The nanobody covers a largely helical surface on its target, a putative transcriptional regulator. One helix presents lysine, leucine, threonine, valine, aspartate and histidine side chains, and the site continues across a second helix and the adjoining loops.

Target: MAELGKLESTVMDVLWHADEPVLVRDVLEALTTDRALAYTTVLTVLDNLHRKGWAVREKDGKAYRYRPAGTREQMTARALRQVIETSTHPDLVLLHFARSASDRELHILKQVLHERESGG

Starting nanobody: QVQLQESGGGLVQAGGSLRLSCAASGRTSSILKMGWFRQAPGKEREFVAAIFWRTDLTNYADSVKGRFTISRDNAKNTVYLQMNSLKPEDTAVYYCAATDLPSGRRLADYWGQGTQVTVSS

Folding the sequences together gives this model.
Amino acid sequence: MAELGKLESTVMDVLWHADEPVLVRDVLEALTTDRALAYTTVLTVLDNLHRKGWAVREKDGKAYRYRPAGTREQMTARALRQVIETSTHPDLVLLHFARSASDRELHILKQVLHERESGG
Amino acid sequence: QVQLQESGGGLVQAGGSLRLSCAASGRTSSILKMGWFRQAPGKEREFVAAIFWRTDLTNYADSVKGRFTISRDNAKNTVYLQMNSLKPEDTAVYYCAATDLPSGRRLADYWGQGTQVTVSS
Repeated sequence: MAELGKLESTVMDVLWHADEPVLVRDVLEALTTDRALAYTTVLTVLDNLHRKGWAVREKDGKAYRYRPAGTREQMTARALRQVIETSTHPDLVLLHFARSASDRELHILKQVLHERESGG
Repeated sequence: QVQLQESGGGLVQAGGSLRLSCAASGRTSSILKMGWFRQAPGKEREFVAAIFWRTDLTNYADSVKGRFTISRDNAKNTVYLQMNSLKPEDTAVYYCAATDLPSGRRLADYWGQGTQVTVSS
């Protein structure tokens, strides 16, 4: 889930640029430079992104429309958590991350901890 | 609004090299891809190379593959076209282009004013 190839990452970038869910054709148009990519290539990439949990799809008539499963920031955070959770020693990795955190990062973390303690 | 400024054109002997630069300014956060097109006198504008801004996915016209390399420097909002093994057939005005995907799924293209590349035999 954490790693995407260049084409997959580029398709996600198109989805994050869009304000609303898009058709395969819309992604194809955005990716095309000098010669058209095959429609089926783009469809396969979008279906793989859906299977990997990066994109969601909704039926619109006879076709699917695709959108990101979360913001760029939300999906990046999800991928980071997975890296931590699949390590041999997740608690130790988290400890090292926290101990090396900048003052700004610590401020953000303190604010989140405060919110959770207040029943936010 | 995206503004594009090309530089690096000039006169060069066949077999030589040039590097074109294209600096983007304005609202660059919505840029999807940047690239180069060229137009010789009396001919239609043709695609040369493109690079996707955030991912480094690149595409080249067949006529320049292996000779030209497109790259980007995000810190400078700049795209480069390294042109090696130049041929007289590469003589053209080279235009930088950026493709924007603003709200509403409509693609918008922005163009620079062009820079002349002349390859003498």

Every structure and outcome here is computed, with nothing measured. Residues are numbered sequentially along each chain, without an antibody numbering scheme. Each mutant is compared with the parent, the best design so far.

## R54Y

What happens when tyrosine replaces arginine in CDR2?

Prediction: R54Y underperforms badly in silico. The parent's R54 forms a salt bridge with target D13 and rests against the like-charged R72. Tyrosine cannot form that bridge, which may be part of why the mutant cannot be placed reliably.

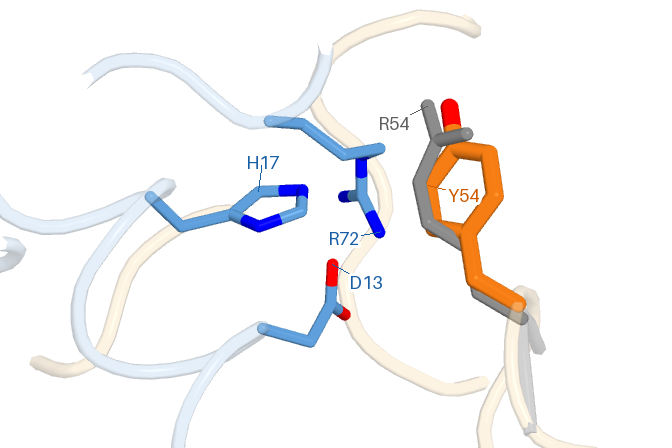
R54Y beside target D13, H17 and R72, with the old side chain gray, the new one orange and target residues blue. Each close-up shows one of several predicted models, with close polar atoms joined by dashes; the text goes by what most predictions agree on, which may be fewer bonds.

## S29A+F52L

How do smaller side chains fare in CDR1 and CDR2?

Prediction: S29A+F52L is far inferior by the score, and its pose is uncertain. Binder S29 only grazes target H17, whereas F52 lies against target T10 and L31. Losing the ring is the likelier cause, though neither mutation is tested alone.

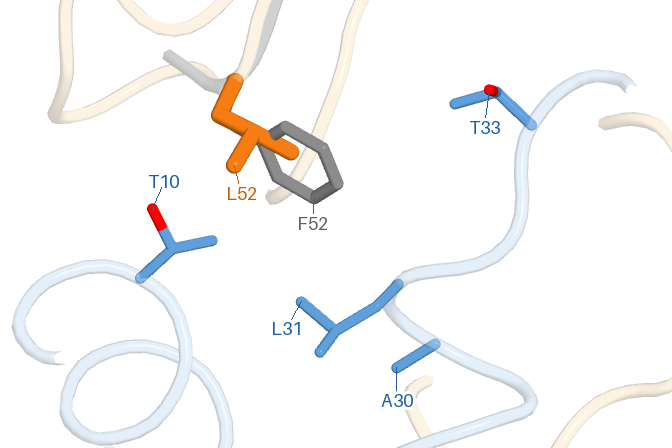
F52L, laid onto the parent's pose, with target T10, A30, L31 and T33.

## L57F

What does an aromatic ring do at position 57 of CDR2?

Prediction: L57F outperforms the parent in silico. Leucine reaches only target T10, while phenylalanine also covers K6 and L7, plausibly burying more nonpolar surface. The pose shifts: binder L32 trades target A30 for D13 and H17, and F52 gains target V14, although some contacts around target T32 and T33 disappear. This mutant becomes the parent.

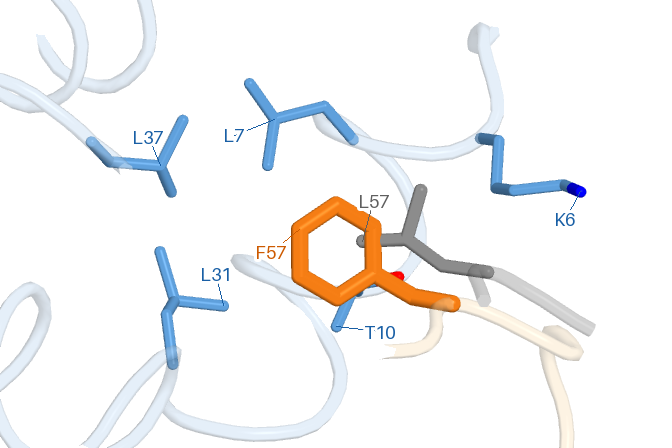
L57F with target K6, L7, T10, L31 and L37.

## L32G

What if CDR1 loses its leucine side chain?

Prediction: L32G is expected to be severely damaging. Leucine sits against target D13, V14 and H17, while glycine only brushes D13 and H17. Binder F52 and P102 also lose target V14, and S30 loses its backbone hydrogen bond to H17, suggesting that L32 supports its neighbours.

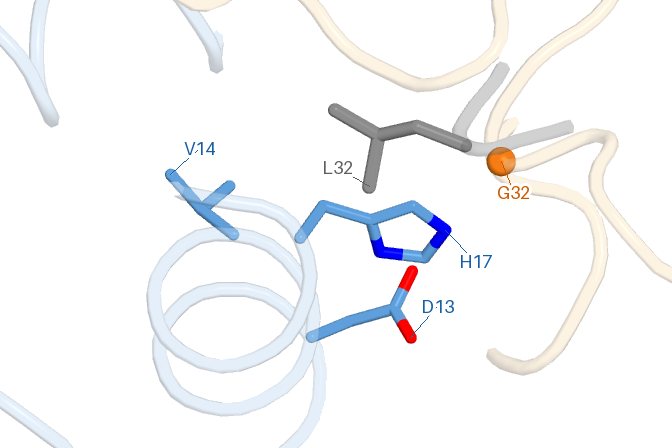
L32G with target D13, V14 and H17.

## R54L+T55G

How does CDR2 respond to leucine and glycine side by side?

Prediction: R54L+T55G underperforms heavily in silico, with no dependable pose. In the parent, R54 contacts target D13 and R72, and T55 nestles against S9 and T10, hydrogen bonding to the latter. Both polar side chains go at once, so either could be responsible.

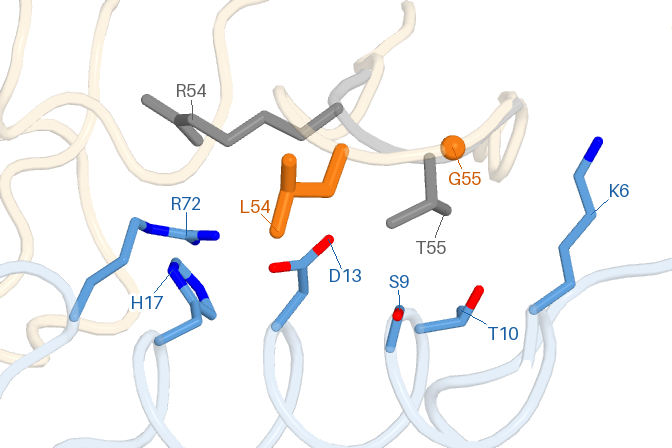
R54L+T55G with target K6, S9, T10, D13, H17 and R72.

## P102G

What follows from swapping proline for glycine in CDR3?

Prediction: P102G is inferior by the score. Proline fits against target V14, H17 and A18, whereas glycine makes no lasting contact. Binder L101 picks up A18, but that apparently cannot replace the ring's nonpolar surface or its stiffening of the loop.

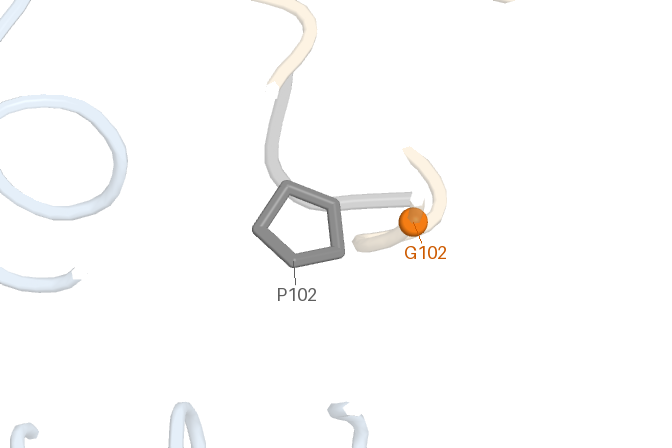
P102G, with the parent laid onto the new pose and no target residue close enough to draw.

## D56G+L101I

How does a glycine in CDR2 combine with an isoleucine in CDR3?

Prediction: D56G+L101I is advantageous in the model. Binder position 56 skims target K6 before and after. L101 only grazes target H17 and D19, but I101 settles against D19, and framework K65 gains a salt bridge with target D34. Isoleucine's branching may fit better, or glycine may relax CDR2; the two effects cannot be separated. Both mutations join L57F in the new parent.

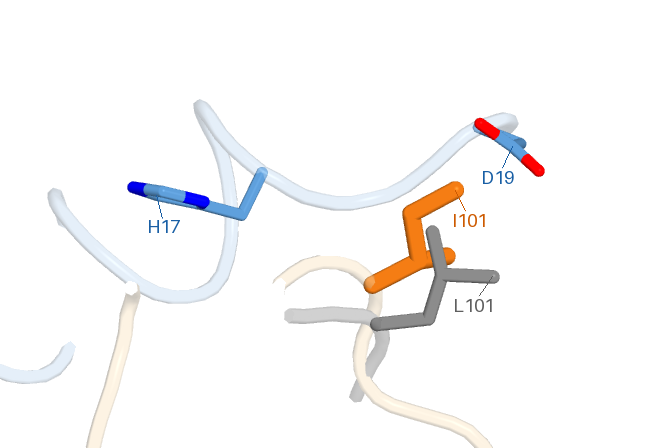
L101I with target H17 and D19.

## L32S+P102H

What do polar replacements do in CDR1 and CDR3?

Prediction: By the score, L32S+P102H is greatly inferior, and no convincing pose emerges. The parent's L32 and P102 both cover target V14 and H17. A small hydroxyl side chain and a larger imidazole probably fit that patch poorly, though their separate effects are unknown.

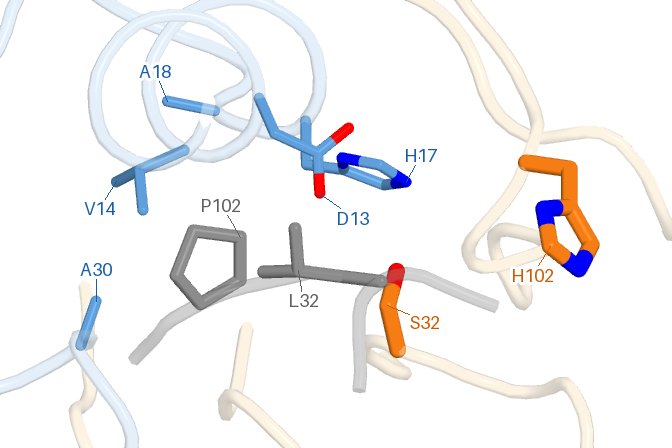
L32S+P102H with target D13, V14, H17, A18 and A30.

## S30M

How does methionine fare at position 30 of CDR1?

Prediction: S30M is tolerated in the model, and the parent stays. Serine's backbone hydrogen bond to target H17 gives way to a glancing contact, and binder K65 loses its salt bridge with target D34. Neither interaction seems essential.

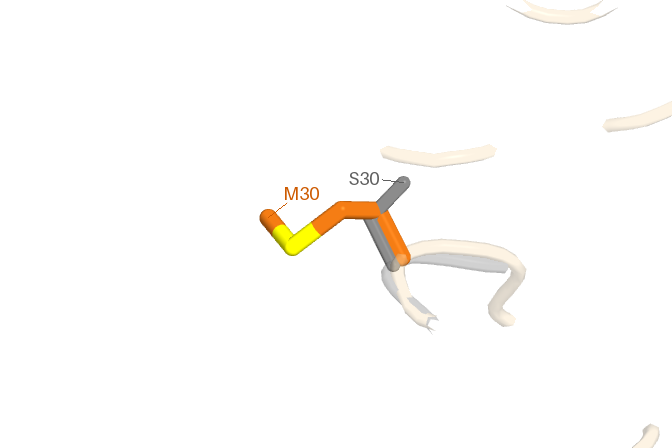
S30M, with no target residue close enough to draw.

## F52W

What does a larger ring do at position 52 of CDR2?

Prediction: F52W is computed to be highly damaging. Tryptophan touches the same target residues as phenylalanine: T10, V14 and L31. Elsewhere, binder L32 loses target V14, framework F47 loses target T33, and S30 loses its hydrogen bond to H17. The extra bulk may push these neighbours off the surface.

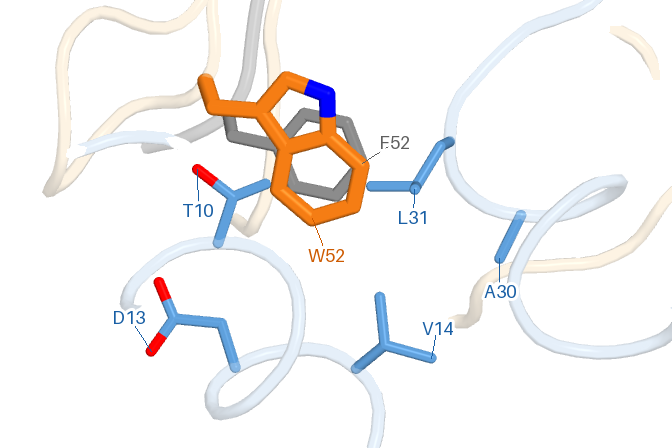
F52W with target T10, D13, V14, A30 and L31.

## L32H+N59Y

What happens with histidine in CDR1 and tyrosine in CDR2?

Prediction: In silico, L32H+N59Y underperforms by a wide margin. Y59 keeps asparagine's hydrogen bond to target T32, adds one to the backbone of target L31, and reaches A36. However, the pose shifts, and H32 abandons target D13, V14 and H17, merely brushing target A30. That loss may outweigh the new contacts, but tyrosine is never tested alone.

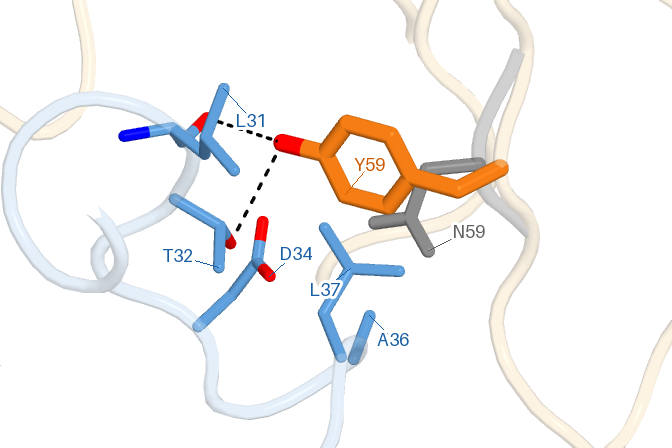
N59Y, with the parent laid onto the new pose, near target L31, T32, D34, A36 and L37.

## K33E+R54L

How does the binder respond to a charge reversal in CDR1 and leucine in CDR2?

Prediction: K33E+R54L is strongly damaging in the model, leaving the pose unresolved. Binder K33 donates a hydrogen bond to the backbone of target A30, which glutamate cannot do, and R54 lies against target R72. Removing positive charge may also suit this acidic surface poorly, though neither mutation is isolated.

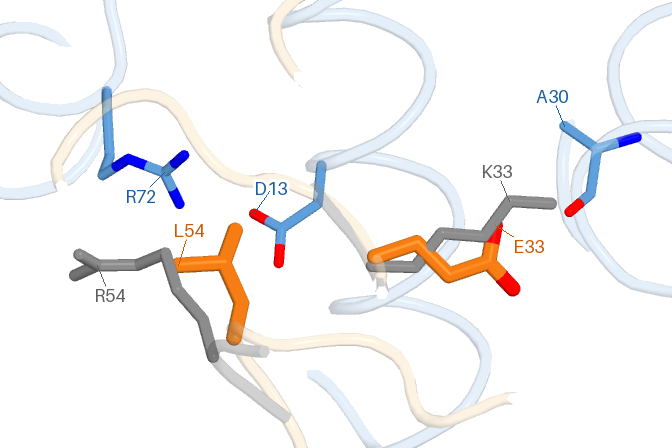
K33E+R54L, laid onto the parent's pose, with target D13, A30 and R72.

## G104S

What does a small side chain do at position 104 of CDR3?

Prediction: G104S is on a par with the parent by the score and is not kept. Glycine and serine both only skim target E29, so the hydroxyl seems to add little. Binder K65 again loses its salt bridge at no evident cost.

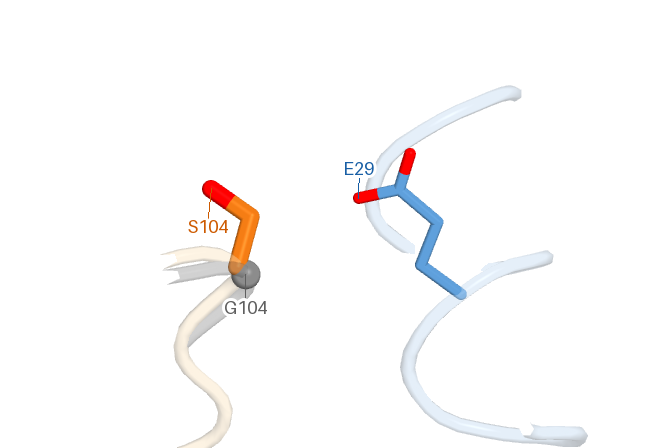
G104S with target E29.

## I31F

How does phenylalanine fare at position 31 of CDR1?

Prediction: I31F performs much like the parent in silico and is not adopted. Either side chain makes only marginal contact with target H17, so the ring probably finds little to bury. Binder F52 loses target V14 with no clear penalty.

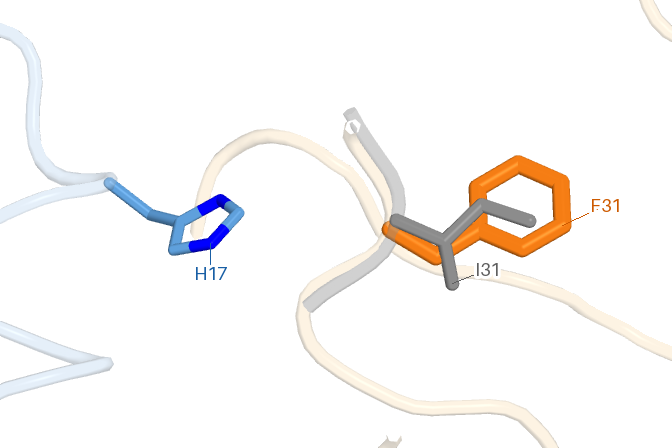
I31F with target H17.

## R54W+F57K

What if the ring and the positive charge trade places in CDR2?

Prediction: R54W+F57K is far inferior by the score and yields no trustworthy pose. The parent's F57 covers target K6, L7 and T10, where lysine would bring a like charge toward K6. Tryptophan also replaces R54 beside target R72, so either mutation could contribute.

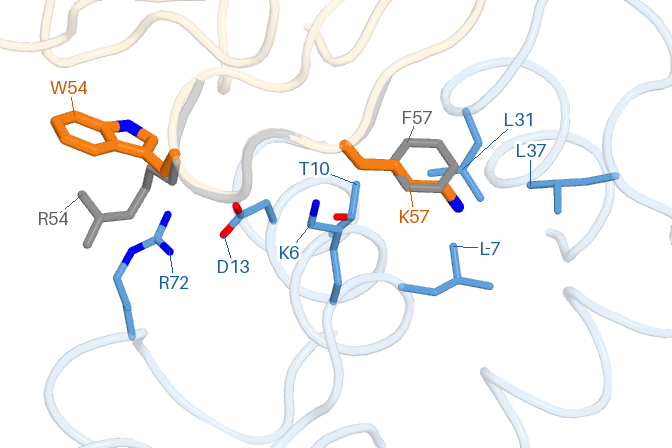
R54W+F57K, laid onto the parent's pose, with target K6, L7, T10, D13, L31, L37 and R72.

## R54Y in the current parent

How does this tyrosine behave alongside D56G+L57F+L101I?

Prediction: R54Y underperforms in silico, though less severely than before. Arginine lies against target R72, while tyrosine only grazes D13 and R72. This parent has no salt bridge from R54 to D13, and tyrosine removes a like-charge pairing, so the contacts do not fully explain the preference for arginine.

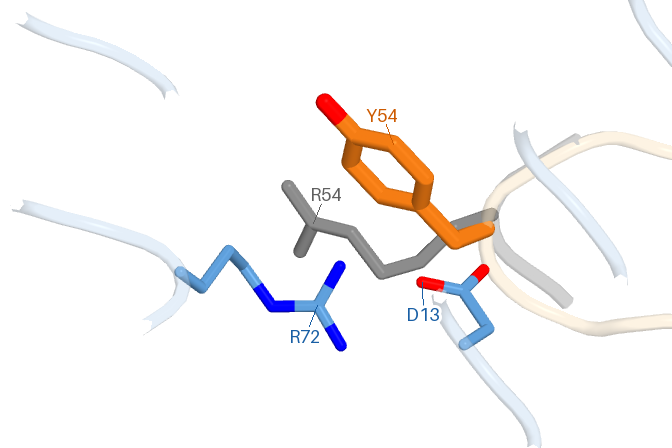
R54Y with target D13 and R72.

## What the target wants

The best design overall is D56G+L57F+L101I, far superior to the start by the score and with a confidently predicted interface.

Final nanobody: QVQLQESGGGLVQAGGSLRLSCAASGRTSSILKMGWFRQAPGKEREFVAAIFWRTGFTNYADSVKGRFTISRDNAKNTVYLQMNSLKPEDTAVYYCAATDIPSGRRLADYWGQGTQVTVSS

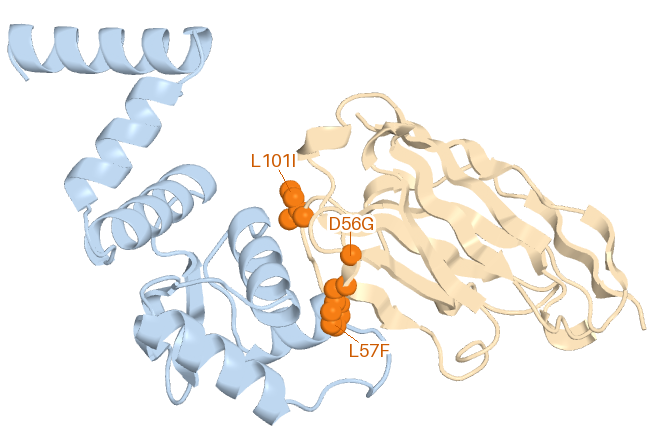
The final complex, with the target pale blue, the binder pale orange and side chains that differ from the start as orange spheres.

The predictions favor closely fitted nonpolar side chains along the target's first helix. Binder F57 covers target K6, L7 and T10, F52 spans target T10, V14 and L31, and L32 and P102 share target V14 and H17. Size appears to matter: phenylalanine beats leucine at 57 and tryptophan at 52.

Around this core, the models favor keeping binder R54, along with the hydrogen bonds from binder T55 to target T10, binder K33 to target A30 and binder N59 to target T32, although those three are never changed alone. G56 and I101 are favored as a pair. Binder positions 30, 31 and 104 accept the replacements tried, without predicted gain.

The changes to avoid, according to the predictions, are glycine at binder 32 or 102, tryptophan at 52 and tyrosine at 54. Polar residues at 32 are also suspect, though they appear only in double mutants.